Q: An arginine on a helix of the target, a KEOPS complex Pcc1-like subunit from Vulcanisaeta, lies between two aspartates of a nanobody binder. What surrounds it?

Target: MIRGSITIEITMKSTEDCQVIALSLLPDEKGLPQGVSSIIKCINDKLIYEVTYNVESDRLLSVYNTIDDFIRNLRIVMESFNGLGR

Starting nanobody: QVQLVESGGGLVQAGGSLRLSCAASGSTSSDNVMGWYRQAPGKERELVAAIYGDGVPMYADSVKGRFTISRDNAKNTVYLQMNSLKPEDTAVYYCNFKILDPDSPPGDDPSYWGKGTPVTVSS

Predicted starting complex, target first:
């Protein structure tokens, strides 16, 4: 079993933007691989995504892929929120 | 398709600093993430830090606050500034380039690795 944690910090334009975007990402946390958990939270205008894992060695790449999927979804949500008309 | 060349490793005393560089050649127009993994003897290769094309970084918590990742997209180069080095940072550091294809299933994104650059931190 390999244990660790990884953190991503993203500065939003405001605390309100952080809260809206974080709420929009909540459903995407479901279905995490076995041994993987995550937290999405805001500290002021900073969105904090923390992934904690305790997995077999052959599952470690799935942790990194989970993070990449989160970033992909985050970008989609941010583009929708900022929209062309906003 | 993508080739990676690391540099900047070496021997340093605890508390010292090193700066790693990794230059990518080949196609770099796609959405990607570049980063550094490390492997100590008898351990698995693990993430140290990575940075997305838009500049969003991620860090293993064991190095957060001591290491800083950055990239120069014009040169397709990623940098890892390693400060306050500890003996437990001793490892071979590998550059990674992963293409993020939105049309690929998760886990099928192409990934490329450098040959590795050794870092030894003596007490």
């Amino acid at each position: 079993m390999i244990r660790g944690s990884i953190t991503i910090e993203i500065t939003m334009k405001s605390t309100e933007d952080c809260q809206v975007i974080a709420l929009s990402l909540l459903p995407d946390e479901k279905g995490l691989p076995q041994g993987v958990s995550s937290i999405i939270k805001c500290i002021n205008d900073k969105l904090i995504y923390e992934v904690t894992y305790n997995v077999e060695s052959d599952r470690l790449l799935s942790v990194y892929n989970t993070i990449d999927d989160f970033i992909r979804n985050l970008r989609i949500v941010m583009e929708s929120f900022n929209g062309l008309g906003r | 398709q993508v080739q990676l060349v690391e540099s900047g490793g070496g021997l340093v005393q605890a508390g010292g600093s090193l700066r790693l560089s990794c230059a990518a050649s080949g196609s770099t127009s796609s959405d990607n993430v570049m980063g550094w993994y490390r492997q100590a003897p008898g351990k698995e290769r693990e993430l140290v830090a990575a940075i997305y094309g838009d500049g969003v970084p991620m860090y293993a918590d064991s190095v957060k606050g001591r290491f800083t990742i950055s990239r120069d997209n014009a040169k397709n180069t990623v940098y890892l500034q390693m400060n306050s080095l500890k003996p437990e940072d001793t490892a071979v550091y590998y550059c990674n380039f992963k293409i993020l294809d939105p049309d690929s299933p998760p886990g099928d994104d192409p990934s490329y690795w450098g040959k590795g650059t050794p870092v030894t931190v003596s007490s």

A: That is R75, numbering sequentially along each chain rather than by an antibody scheme, and it forms salt bridges with binder D31 and D54. On the same helix, target Y64 meets the framework, D68 meets binder Y52 and K98, and I71 meets Y52. Alongside runs a target strand, S5 to I10, which makes backbone hydrogen bonds with binder Y59 and D61. All structures and outcomes here come from computation, not experiment.

Q: What does Y52S/L100I, in CDR2 and CDR3, do?

A: It is predicted to weaken binding greatly. Binder Y52 hydrogen-bonds to target D68 and lies against I71 and R75, while binder L100 rests on D68. Serine is probably too short to replace the tyrosine, but the variant has no reliable pose, and the mutations cannot be judged separately.

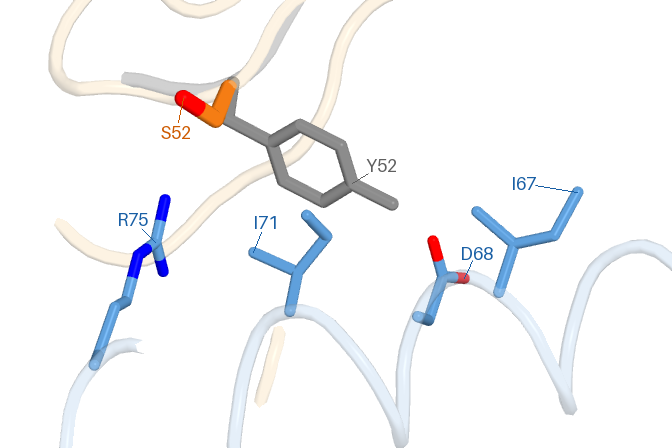
Y52S laid onto the earlier pose near target I67, D68, I71 and R75, with the old side chain gray, the new one orange and target residues blue. These views use one predicted model apiece and draw its polar contacts as dashes; the text follows the consensus of the predictions, so the two can differ.

Q: And V33E/D101R, in CDR1 and CDR3?

A: This variant is predicted to bind far more weakly. Binder V33 only grazes target D68, and binder D101 grazes R72. Each mutation could bring like charges together, though without a trustworthy pose that is only an inference. The starting design stays.

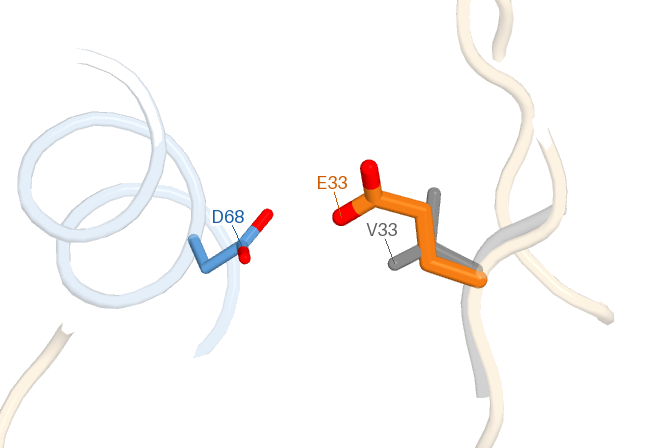
V33E laid onto the earlier pose beside target D68.

Q: What about P57L/G107S, in CDR2 and CDR3?

A: The pair is predicted to boost binding, and it becomes the best design so far. Unlike proline, leucine has a backbone NH, and binder L57 now makes a backbone hydrogen bond with target E9. Binder V56 also gains contact with target I71, and D61 with I6 and the T7 backbone. S107 has no lasting contact. A better fit along the strand is plausible, but neither mutation is isolated.

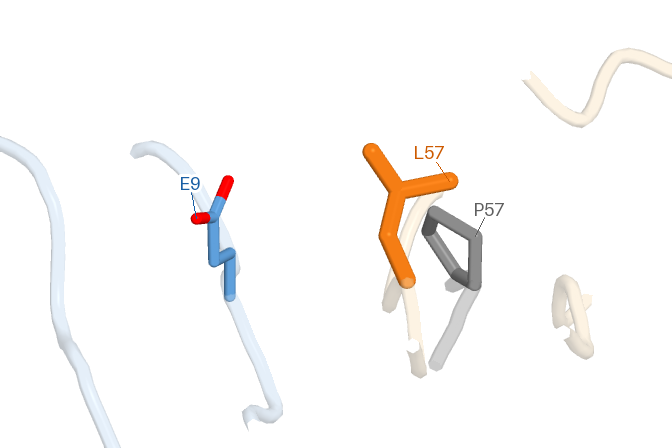
P57L beside target E9.

Q: Building on that, what does V56I do in CDR2?

A: It is predicted to strengthen binding and is carried forward. Valine touches target I10 and I71; isoleucine keeps I10 and reaches L74 and R75. The extra carbon probably fills more of the greasy space between strand and helix.

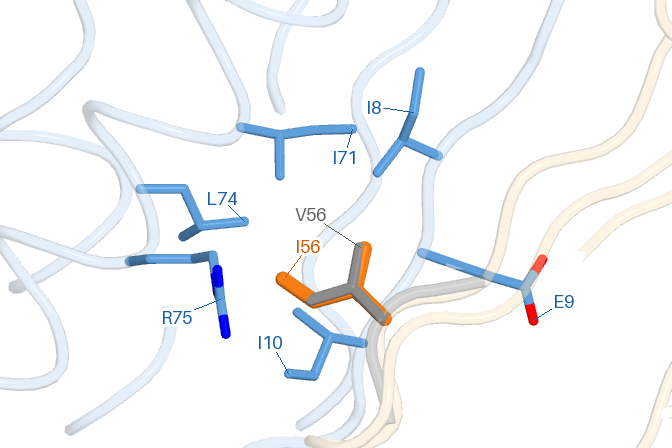
V56I among target I10, I71, L74 and R75.

Q: Next door, how does L57I fare?

A: Predicted binding is about the same, so leucine stays. The backbone bond and packing with target E9 give way to glancing contacts with T7, I8 and E9. Meanwhile, binder Y52 gains a hydrogen bond to target D68 and P106 touches D69, which may compensate.

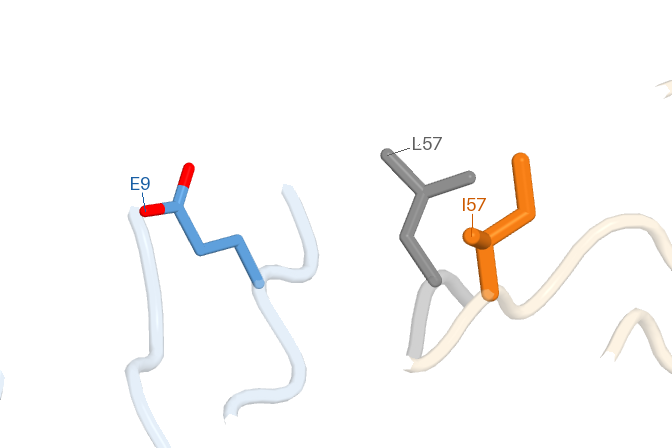
L57I next to target E9.

Q: And an aromatic ring there, L57F?

A: Again, no real change in binding is predicted, and leucine is kept. The contacts shift as with isoleucine, and binder D61 also leaves target I6. The position seems tolerant of different side chains, and the E9 backbone bond appears dispensable.

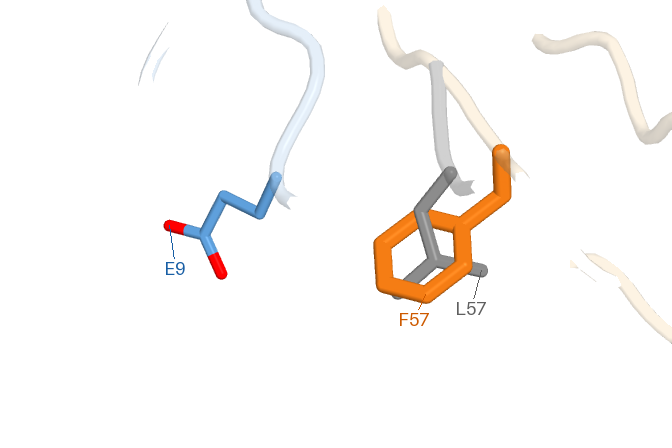
L57F next to target E9.

Q: In CDR3, what comes of D101G/P105E?

A: The variant is predicted to bind about as tightly and is not adopted. Binder D101 and P105 only skim target R72. Glycine loses that touch, and glutamate forms no salt bridge despite its complementary charge. Binder D61 loses contact with target I6.

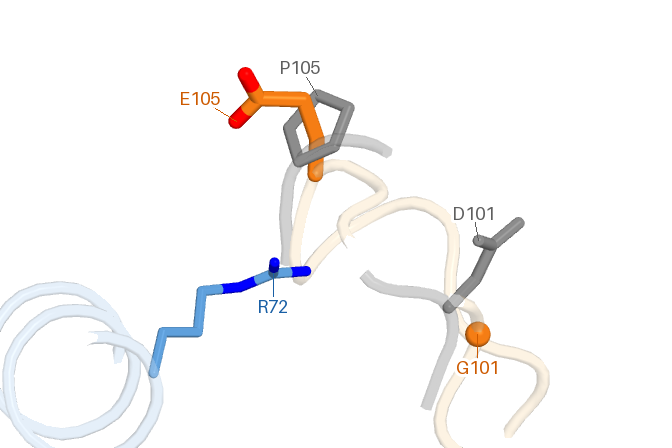
P105E and D101G near target R72.

Q: What about D31E/P105W, in CDR1 and CDR3?

A: These mutations are predicted to diminish binding and are dropped. Binder E31 keeps the salt bridge to target R75, and W105, like proline, hardly reaches R72. The contacts do not explain the loss.

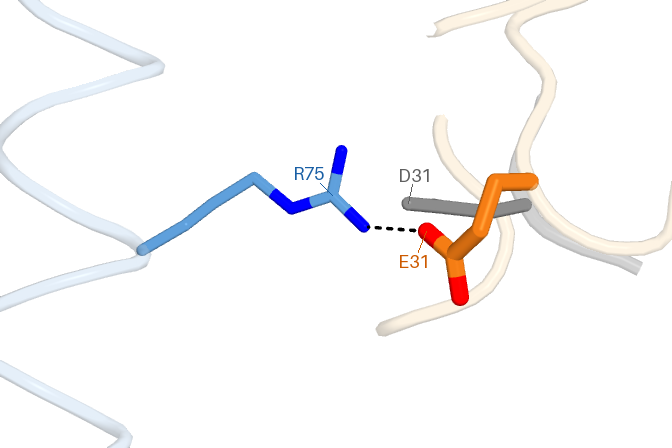
D31E beside target R75.

Q: How does S104P/P106K, both in CDR3, compare?

A: It is predicted to bind more weakly than the best design so far. Binder S104 has a backbone hydrogen bond to target R72, and P106 sits against D68 and R72. Neither replacement holds a stable contact, although binder Y52 gains its bond to D68. Moving the proline may reshape the loop, and lysine may be unwelcome near R72.

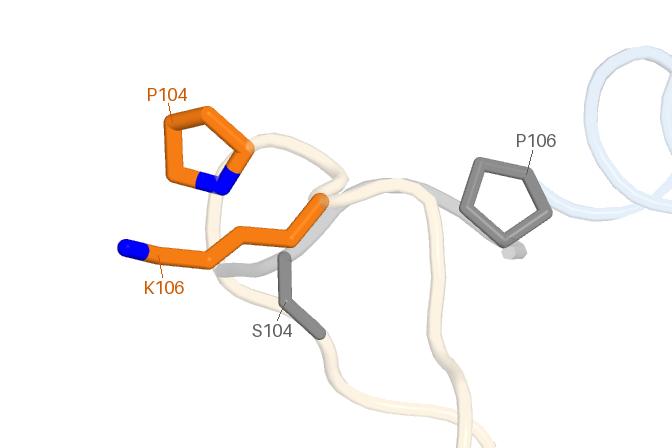
P106K and S104P, with the old binder laid onto the new pose and no target residue near enough to draw.

Q: And D54G/G55R in CDR2?

A: Binding is predicted to weaken sharply, so neither is kept. Glycine removes binder D54's salt bridge to target R75. Arginine replaces G55, which just brushes target E9 and I10, adding bulk and positive charge to the loop facing R75. Either could hurt, but the pose is too uncertain to say.

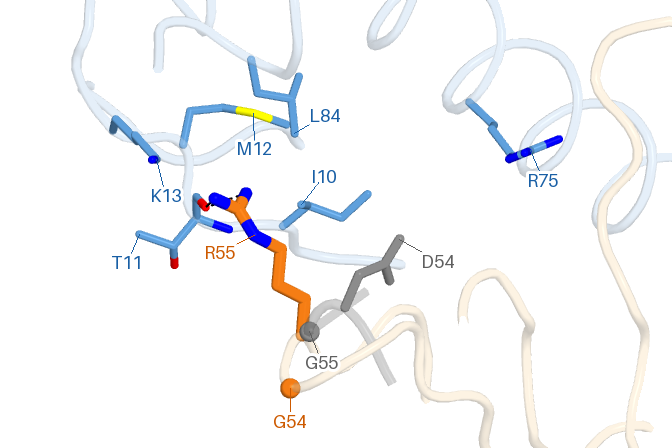
G55R and D54G near target I10, T11, M12, K13 and R75.

Q: What does G53T/L100I, in CDR2 and CDR3, do?

A: It is predicted to bind more tightly and becomes the best design so far. Binder T53 lightly touches target R75, where glycine had no stable contact, and I100 grazes R75 as leucine did. Binder Y52 gains its hydrogen bond to target D68. Threonine might steady CDR2, though the credit cannot be divided. Since L100I is tolerated here, Y52S looks the likelier cause of the earlier loss.

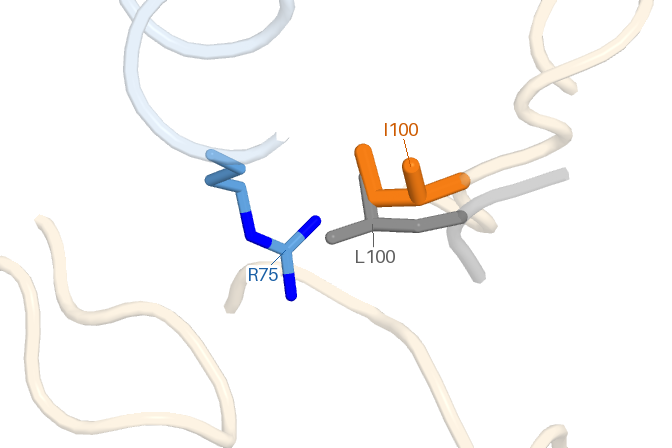
L100I near target R75.

Q: From there, what about L57I/M58W in CDR2?

A: The pair is predicted to diminish binding greatly and is set aside. Binder M58 nestles against target I8, I67 and I71; tryptophan trades I71 for I6. Binder I57 loses the E9 backbone bond, and K64 leaves target T7. L57I alone was neutral in an earlier design, so the rigid ring probably fits poorly where flexible methionine adapts.

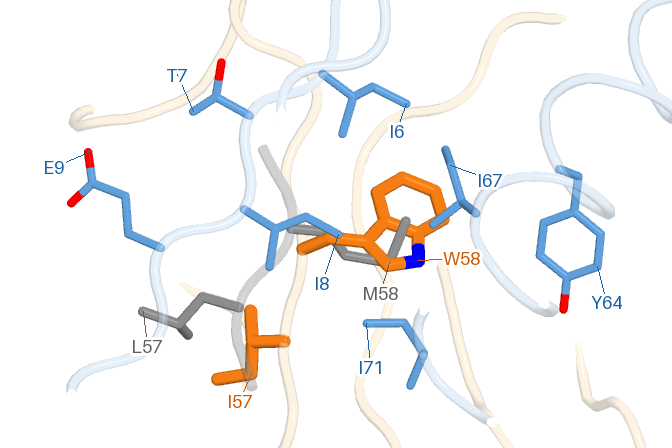
M58W and L57I among target I6, I8, E9, I67 and I71.

Q: And D31Y/P102V, in CDR1 and CDR3?

A: This variant is predicted to bind more weakly. Binder Y31 lies against target R75 but cannot form aspartate's salt bridge, while V102 remains peripheral, near R72 and R75. Binder I56 also loses R75, and M58 shifts from target I71 to I6. The missing charge may matter, though P102V could contribute.

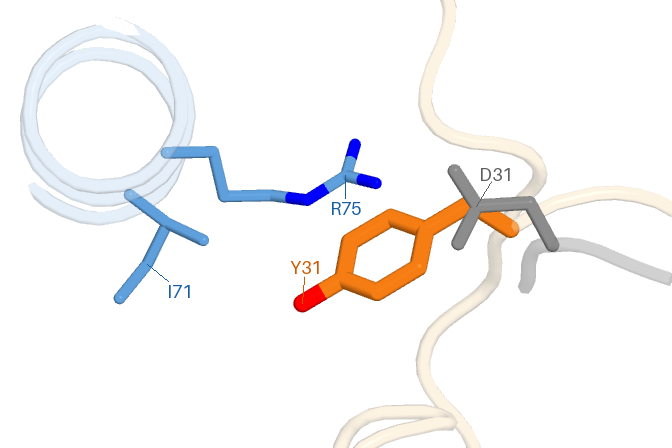
D31Y near target I71 and R75.

Q: What happens with I56Y/L57Y in CDR2?

A: Binding is predicted to stay about level, so neither is adopted. Binder Y56 covers target I10, I71, L74 and R75, just as isoleucine now does, and Y57 loses the E9 backbone bond. The patch apparently accepts a ring without rewarding it.

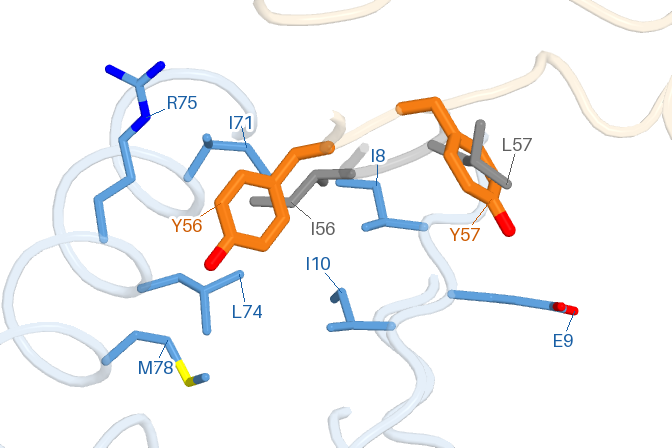
I56Y and L57Y beside target E9, I10, I71, L74 and R75.

Q: What does K98Y do in CDR3?

A: It is predicted to weaken binding, so lysine stays. The binder's salt bridge to target D68 becomes a neutral hydrogen bond. With no other mutation involved, this suggests that D68 prefers a positive partner.

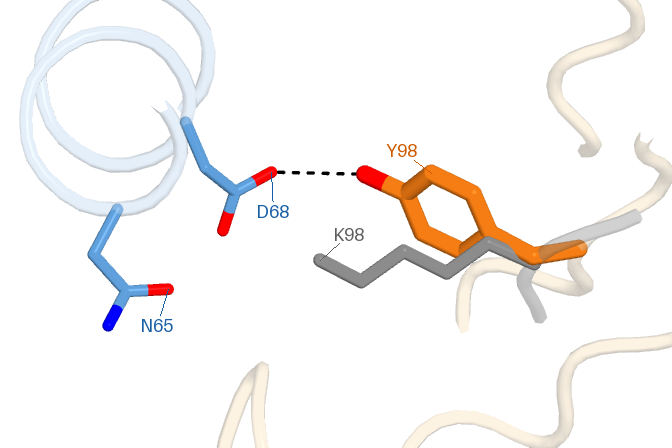
K98Y near target N65 and D68.

Q: And Y52H/I56W in CDR2?

A: The variant is predicted to bind much more weakly and is discarded. Binder H52 loses tyrosine's contacts with target D68 and I71 and only skims R75. W56 keeps isoleucine's contacts and adds target M78, yet binder M58 leaves I67, and K64 loses both T7 and its salt bridge to E9. Histidine may be too short, tryptophan too bulky, or both.

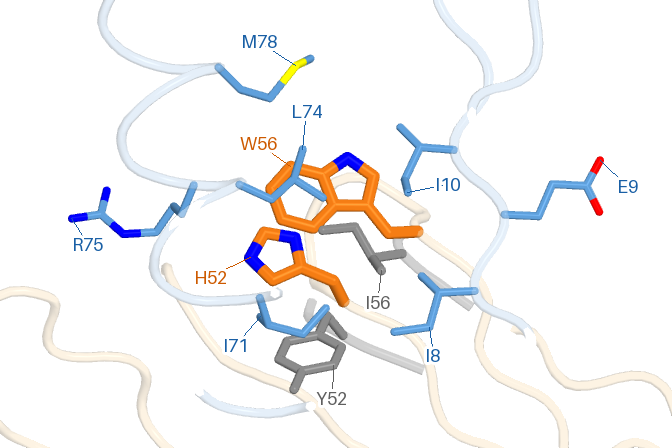
I56W and Y52H near target I10, I71, L74, R75 and M78.

Q: How about Y59K/P106S, in CDR2 and CDR3?

A: Little change in binding is predicted, and the best design so far stands. Binder K59 keeps the bond to target T7, which needs only the backbone. S106 keeps proline's contact with D68 and adds hydrogen bonds to D68 and D69. However, binder L57 loses its E9 bond and K64 leaves T7, so gains and losses may cancel.

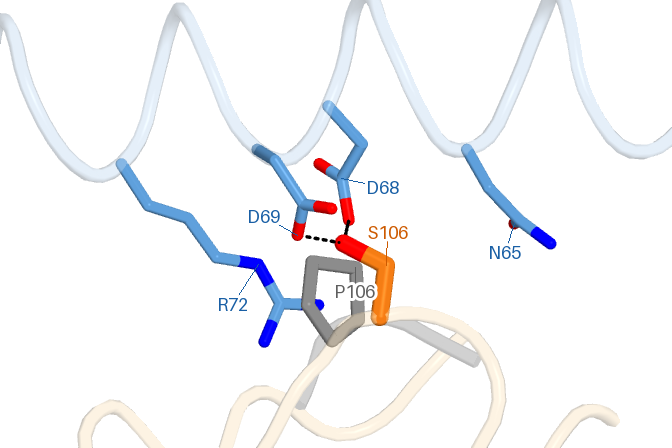
P106S near target N65, D68, D69 and R72.

Q: And Y52L/P106A, in the same loops?

A: Together they are predicted to diminish binding. Binder L52 rests on target I71 and R75 but has no hydroxyl for D68. A106 still touches D68 and adds R72, while binder I56 loses I71. The lost hydrogen bond is a plausible cause, although it is not isolated.

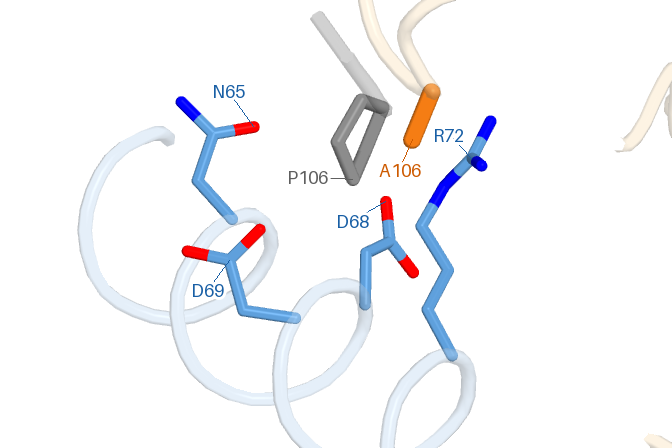
P106A near target N65, D68, D69 and R72.

Q: Which design is best overall?

A: The one carrying G53T/V56I/P57L/L100I/G107S, which is predicted to bind far more tightly than the start and has a confidently modelled interface.

Final nanobody: QVQLVESGGGLVQAGGSLRLSCAASGSTSSDNVMGWYRQAPGKERELVAAIYTDGILMYADSVKGRFTISRDNAKNTVYLQMNSLKPEDTAVYYCNFKIIDPDSPPSDDPSYWGKGTPVTVSS

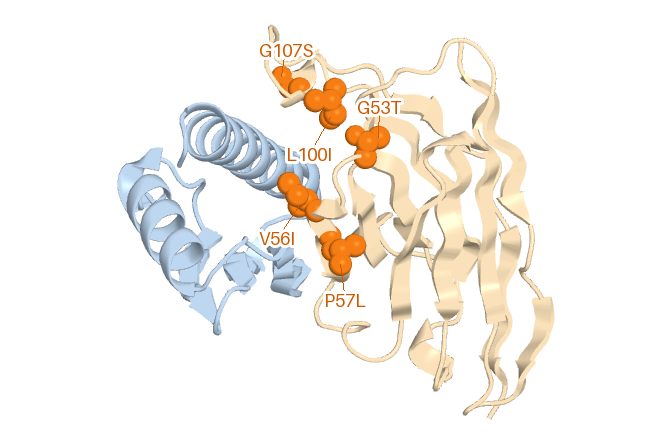
The final complex, with the target pale blue, the binder pale orange and side chains that differ from the start as orange spheres.

Q: What does this target want from a binder?

A: The predictions favor hydrophobic side chains between its strand and helix. Isoleucine at binder position 56 covers target I10, I71 and L74, and flexible methionine at 58 fits I8, I67 and I71. In the framework, binder Y37 and L47 cover target Y64.

They also favor complementary charges: aspartates at binder 31 and 54 for target R75, and lysine at 98 for D68. Tyrosine at 52 serves both D68 and I71, and every variant replacing it fares worse, though always alongside a second mutation.

Along the target strand, the binder pairs through its backbone at 57, 59 and 61, with side-chain latitude at 57 and apparently 59. Binder D61 lies near the like-charged target E50, a possible liability that remains untested.

The predictions argue against tryptophan at 56 or 58, shorter residues at 52, removing the charged partners of R75 and D68, and placing like charges beside them. Of these warnings, only the one about K98 rests on a single mutation.